# Mutating a nanobody against Streptomyces GrpE

The target is GrpE from Streptomyces, a nucleotide exchange factor for the chaperone DnaK. The sequence used may cover only one domain.

Target sequence: MQRDRLAIREIAVANVLSGLLPVLDAIDRAREHGEVTGGLKAVADVLENHLAGLGLETVGMPGEPFDPTRHEAVTHELSDTVQQPTCATVLRRGYRVGDQLLRPAQVSVAEPPDRETSQQPPSHPA

Starting nanobody (124 residues): QVQLVESGGGLVQAGGSLRLSCAASERTSSIKIMGWFRQAPGKEREFVAAIVLSNGYTDYADSVKGRFTISRDNNKNTISLQMNSLKPEDTAVYYCAAQSLNYRLSGEGLYDHWGQGTQVTVSS

The site on GrpE combines helical residues (D28, R31, E32, K41), a loop from G60 to E64, and a strand region from T86 to L91, followed by R93. The nanobody meets it with CDR2 and CDR3. Numbering runs sequentially along each chain, without an antibody scheme.

All structures and outcomes here are computed, and none has been checked by experiment. Each step mutates the template, meaning the best binder so far.

## Step 1: L105Y and G109N

In CDR3, L105 rests on target P62, while G109 grazes target R31. Together, these mutations are predicted to leave binding about as it is, so the template stays. The binder sits differently, with Y105 against target M61 and N109 hydrogen-bonded to the target's D45 backbone. New contacts need not add up to a gain.

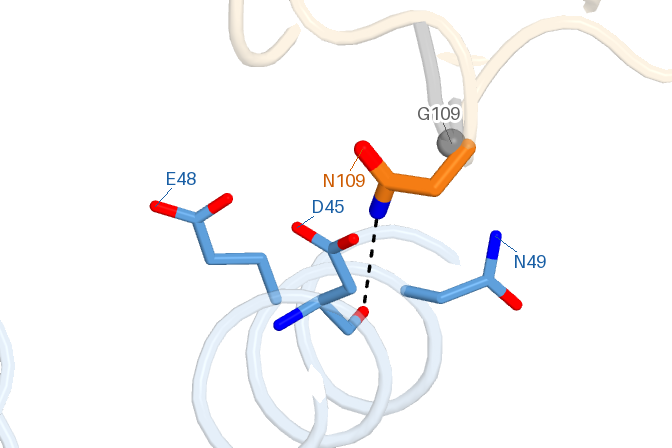
G109N near target D45, E48 and N49, with the old binder overlaid on the new pose; the old side chain is gray, the new one orange and the target blue. In every panel, a dashed line is a polar contact in that particular model; the text counts only contacts that most of the models share.

## Step 2: Y57K and G109P

Y57 in CDR2 lies across target P62, G63, T86 and A88, and G109 brushes R31. The predicted effect is strongly unfavorable. No reliable binding arrangement emerges. Losing the aromatic ring or stiffening CDR3 could each be responsible.

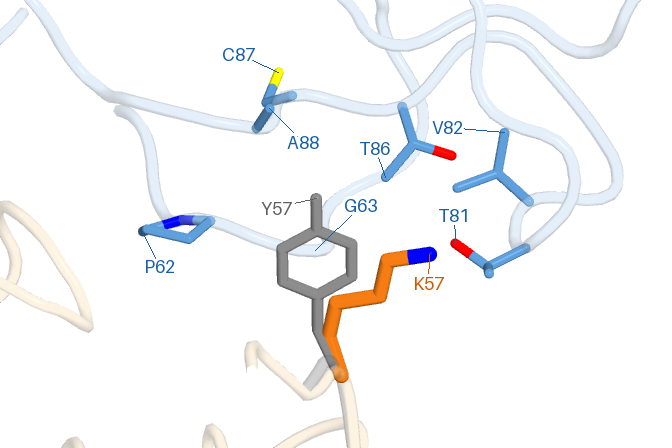
Y57K overlaid on the earlier pose, near target P62, G63, T86 and A88.

## Step 3: V52I

V52 in CDR2 contacts target M61 and P62. Judged against the template, V52I confers diminished predicted binding. The pose changes and I52 keeps only M61, suggesting little room for the extra carbon.

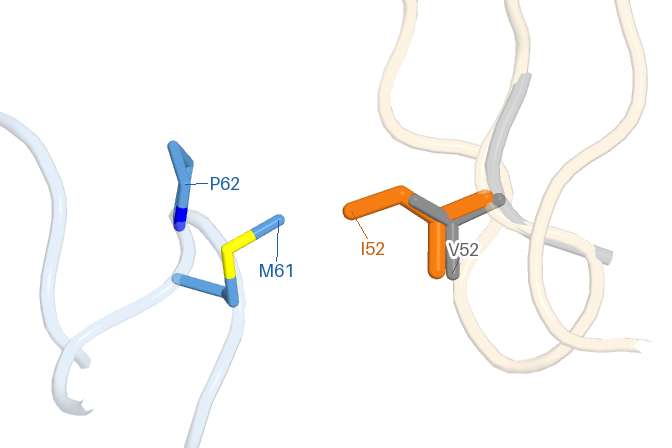
V52I beside target M61 and P62, with the old binder overlaid on the new pose.

## Step 4: N55D

N55 in CDR2 hydrogen-bonds to the backbone of target P62 and G63. Under N55D, predicted affinity falls sharply. The model cannot place the binder with confidence. Aspartate lacks asparagine's hydrogen-bond donor and brings negative charge near target E64, both plausible costs.

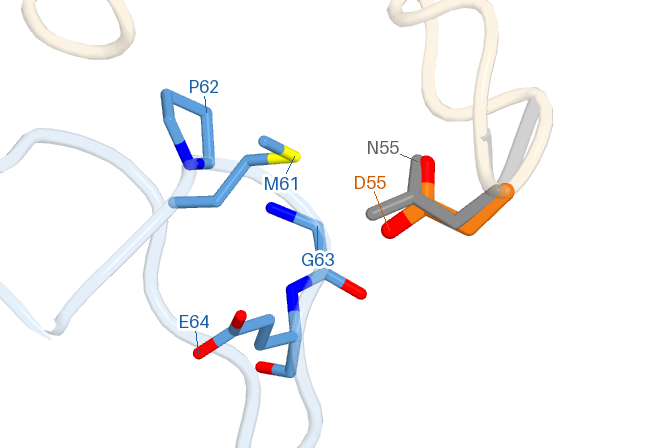
N55D overlaid on the earlier pose, beside target M61 through E64.

## Step 5: N102R

N102 in CDR3 leans on target M61 and hydrogen-bonds to the G60 backbone. N102R is predicted to weaken binding greatly. No convincing pose appears, perhaps because a long, charged side chain fits poorly beside methionine.

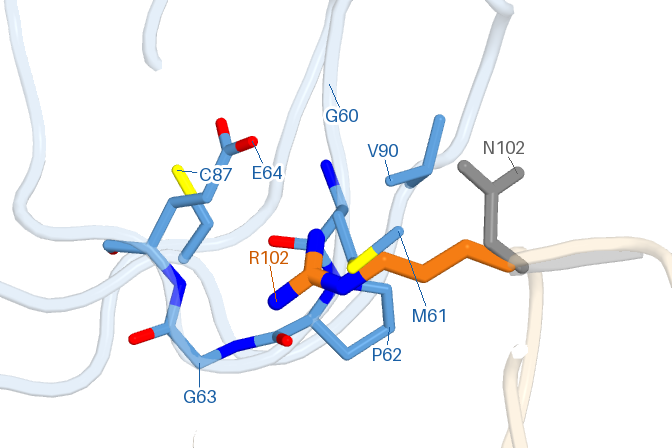
N102R overlaid on the earlier pose, near target G60, M61, P62 and V90.

## Step 6: N55S

Serine replaces the CDR2 amide that bonds to the backbone of target P62 and G63. The computed effect is unfavorable. S55 only skims those residues: it can donate a hydrogen bond, but is probably too short to reach.

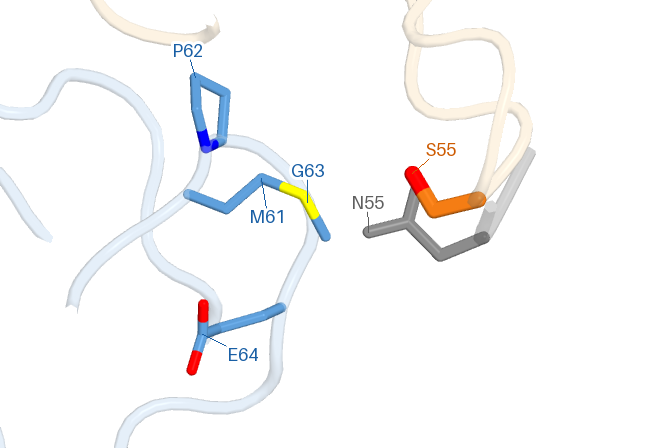
N55S beside target M61 through E64.

## Step 7: S54M

S54 in CDR2 makes only glancing contact with target M61. Compared with the template, S54M confers improved predicted binding and is carried forward. M54 settles against M61, and the added nonpolar contact apparently outweighs a lost hydrogen bond between binder Y103 and target D28.

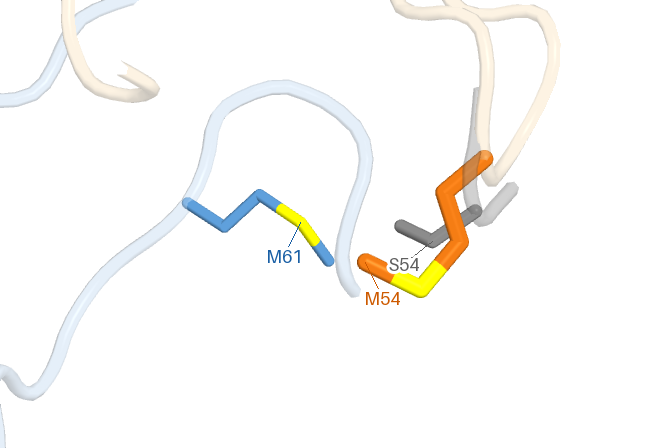
S54M beside target M61.

## Step 8: N102Y

In the current template, N102 rests against target M61. Under N102Y, predicted affinity goes down. Y102 still touches M61 and its backbone bonds to target T58, but the pose has changed. The ring may be too bulky for the previous arrangement.

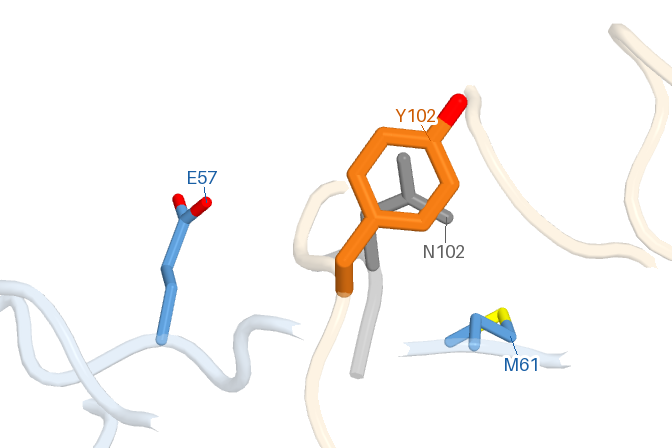
N102Y near target E57 and M61, with the old binder overlaid on the new pose.

## Step 9: L101V and N102I

In CDR3, L101 lightly touches target R31 and N102 contacts M61. The pair is predicted to weaken binding substantially. The binder repositions, putting V101 on target E57 and I102 on M61, with backbone bonding to target T58. Adjacent beta-branched residues may reshape the loop, though neither is tested alone.

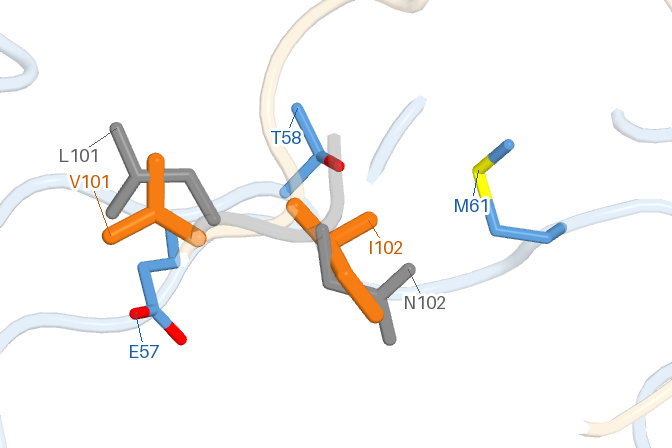
L101V and N102I near target E57, T58 and M61, with the old binder overlaid on the new pose.

## Step 10: N102L and G107P

N102 sits against target M61, while G107 in CDR3 has no lasting contact. The predicted effect is favorable, and both mutations join the template. L102 lies on M61 and P107 reaches target E32, although binder Y103 loses its backbone bond to V90. Leucine plausibly suits methionine and proline may steady the loop, but the credit cannot be divided.

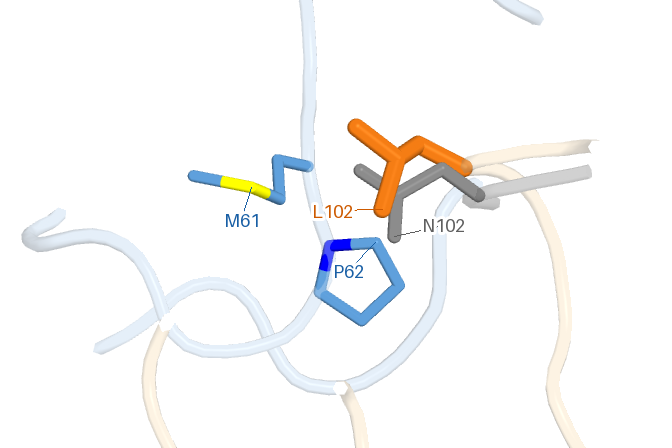
N102L beside target M61 and P62.

## Step 11: Y57I

Y57 now covers target P62, G63 and A88. Judged against the template, Y57I confers much poorer predicted binding. I57 touches the same residues, and CDR3 gains contacts while its L101 leaves target R31. The contacts alone do not explain the drop, though a flat ring may cover this surface better.

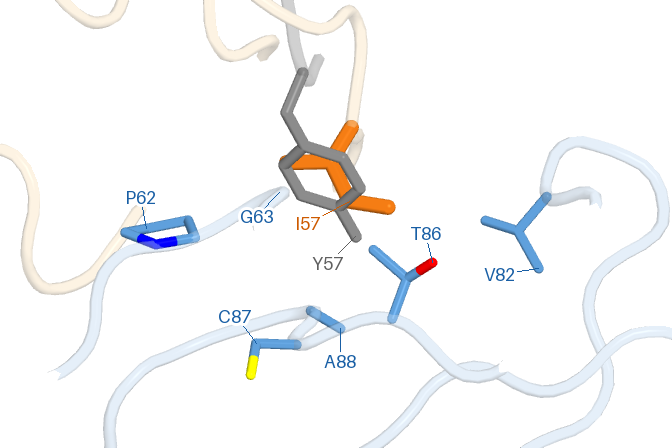
Y57I near target P62, G63, T86 and A88.

## Step 12: N55S and Y103W

N55 bonds to the target's P62 backbone. Y103 in CDR3 nestles among target D28, E32, V90 and R93, hydrogen-bonding to E32. Under these mutations, predicted affinity drops steeply. No dependable pose is found. Tryptophan is larger and lacks the hydroxyl, but N55S already carried a cost, so its share is uncertain.

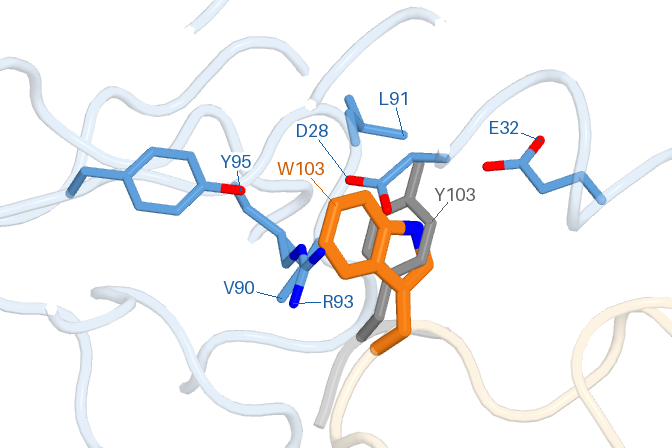
Y103W overlaid on the earlier pose, near target D28, E32, V90 and R93.

## Step 13: D112S

D112 in CDR3 just reaches target K41. D112S is predicted to weaken binding. S112 has no stable contact, though binder Y103 regains its backbone bond to target V90. Even a loose attraction between opposite charges may have been useful.

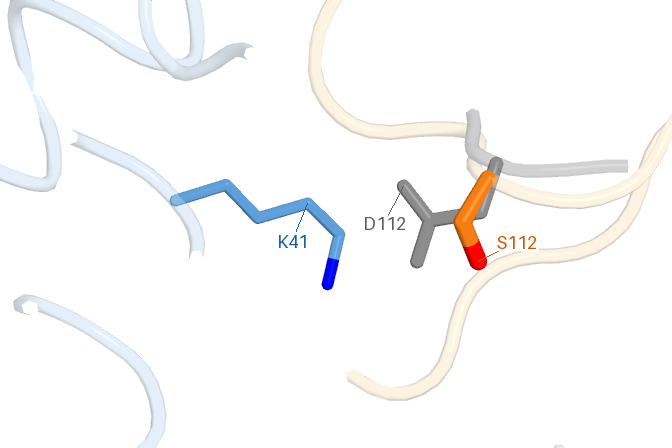
D112S near target K41.

## Step 14: N55D

This mutation returns on the updated template, where N55 bonds to the target's P62 backbone and touches G63. The predicted effect is again strongly unfavorable. The binder has no trustworthy placement, consistent with a continuing need for the amide's donor.

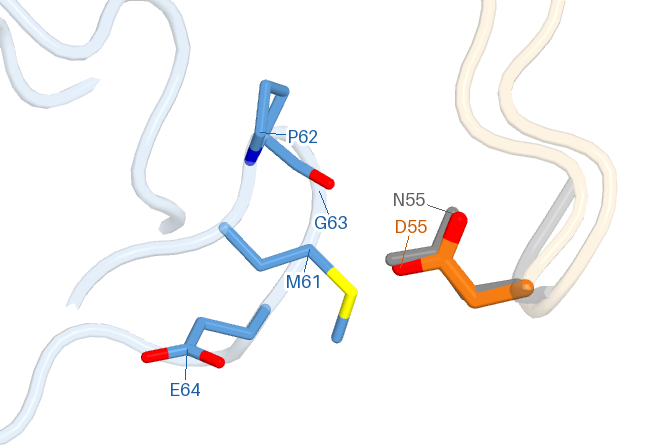
N55D overlaid on the earlier pose, near target P62, G63 and E64.

## Step 15: L102V and L110E

In CDR3, L102 contacts target M61, and L110 lies against target R31 and E32. Relative to the template, the pair confers greatly diminished predicted binding. V102 keeps M61, but E110 puts negative charge beside E32. Binder Y103 and P107 stop resting on E32, while R104 gains bonds to the target's V90 and L91 backbone. Repulsion is a likely contributor, though valine may share the blame.

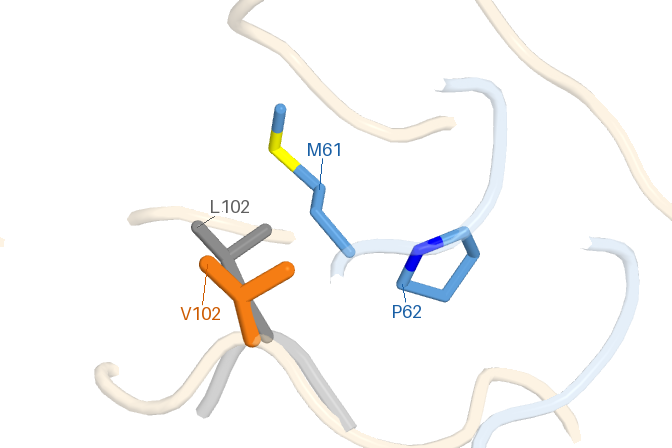
L102V beside target M61 and P62.

## Step 16: L110Y

Tyrosine replaces the leucine resting on target R31 and E32. Under L110Y, predicted affinity holds roughly steady, and the template is kept. Y110 retains those contacts and hydrogen-bonds to E32 and the D28 backbone. Meanwhile, binder Y103 gives up E32 for target L91, so the gains and losses may cancel.

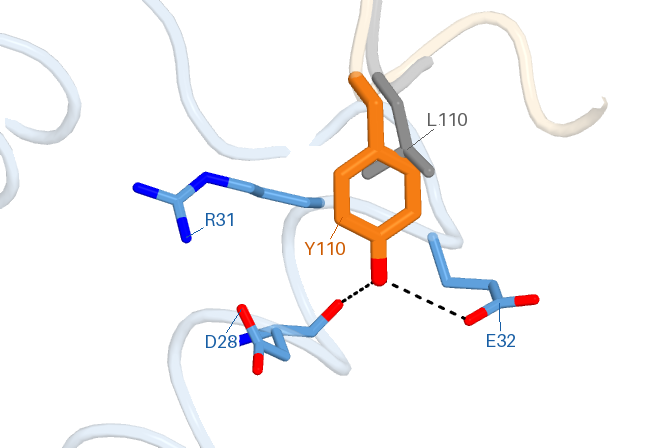
L110Y beside target D28, R31 and E32.

## Step 17: N55D and Y57R

N55 and Y57 together hold CDR2 against target P62 and G63, with Y57 extending to A88. These mutations are predicted to weaken binding severely. The pose is left unresolved. N55D alone did as much, so this says little about arginine.

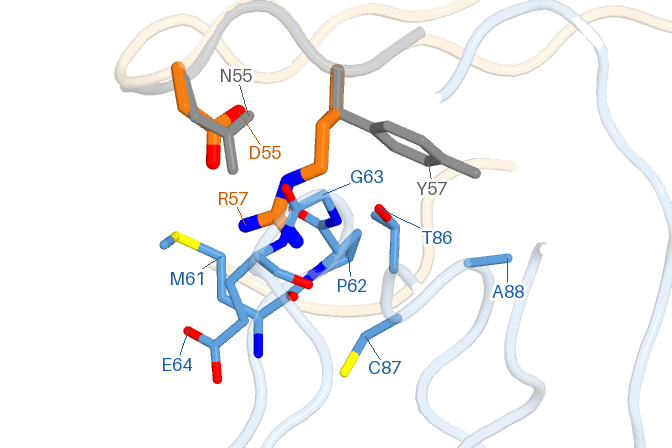
N55D and Y57R overlaid on the earlier pose, near target P62, G63, E64 and A88.

## Step 18: P107V

P107 in CDR3 leans against target E32. The predicted effect is about neutral, and proline stays. V107 makes the same contact, suggesting that a small nonpolar side chain suffices without proline's ring.

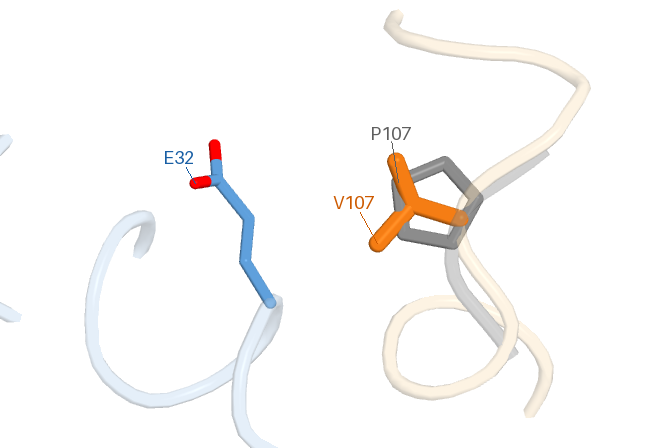
P107V beside target E32.

## The resulting design

The best design comes from step 10 and carries S54M, N102L and G107P. Its predicted binding is far better than the starting nanobody's, and its interface is modelled with confidence.

Final sequence: QVQLVESGGGLVQAGGSLRLSCAASERTSSIKIMGWFRQAPGKEREFVAAIVLMNGYTDYADSVKGRFTISRDNNKNTISLQMNSLKPEDTAVYYCAAQSLLYRLSPEGLYDHWGQGTQVTVSS

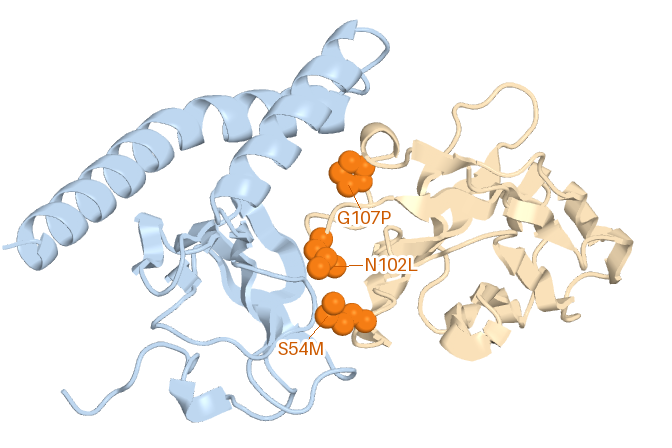
The final complex, with GrpE pale blue, the nanobody pale orange and the mutated side chains as orange spheres.

## What GrpE wants from a binder

The predictions favor nonpolar cover around target M61 and P62. Binder M54 and L102 meet M61, and L105 meets P62, although leucine's advantage at 102 is seen only alongside G107P. In CDR2, they favor valine over isoleucine at 52, asparagine at 55 to bond with the target's loop backbone, and tyrosine at 57 to span P62, G63 and A88.

Near the target's helix, binder Y103 bridges D28, E32, V90 and R93, while R104 forms a salt bridge with E32 and L101 rests on R31. None of these binder residues is mutated alone, so their importance is inferred mainly from contacts. Proline or valine serves at 107, leucine or tyrosine at 110, and aspartate is preferred to serine at 112, near target K41.

The predictions argue against aspartate or serine at binder position 55, isoleucine at 57, and arginine or tyrosine at 102. More tentatively, they discourage beta-branched residues at 101 and 102, and negative charge at 110 beside target E32.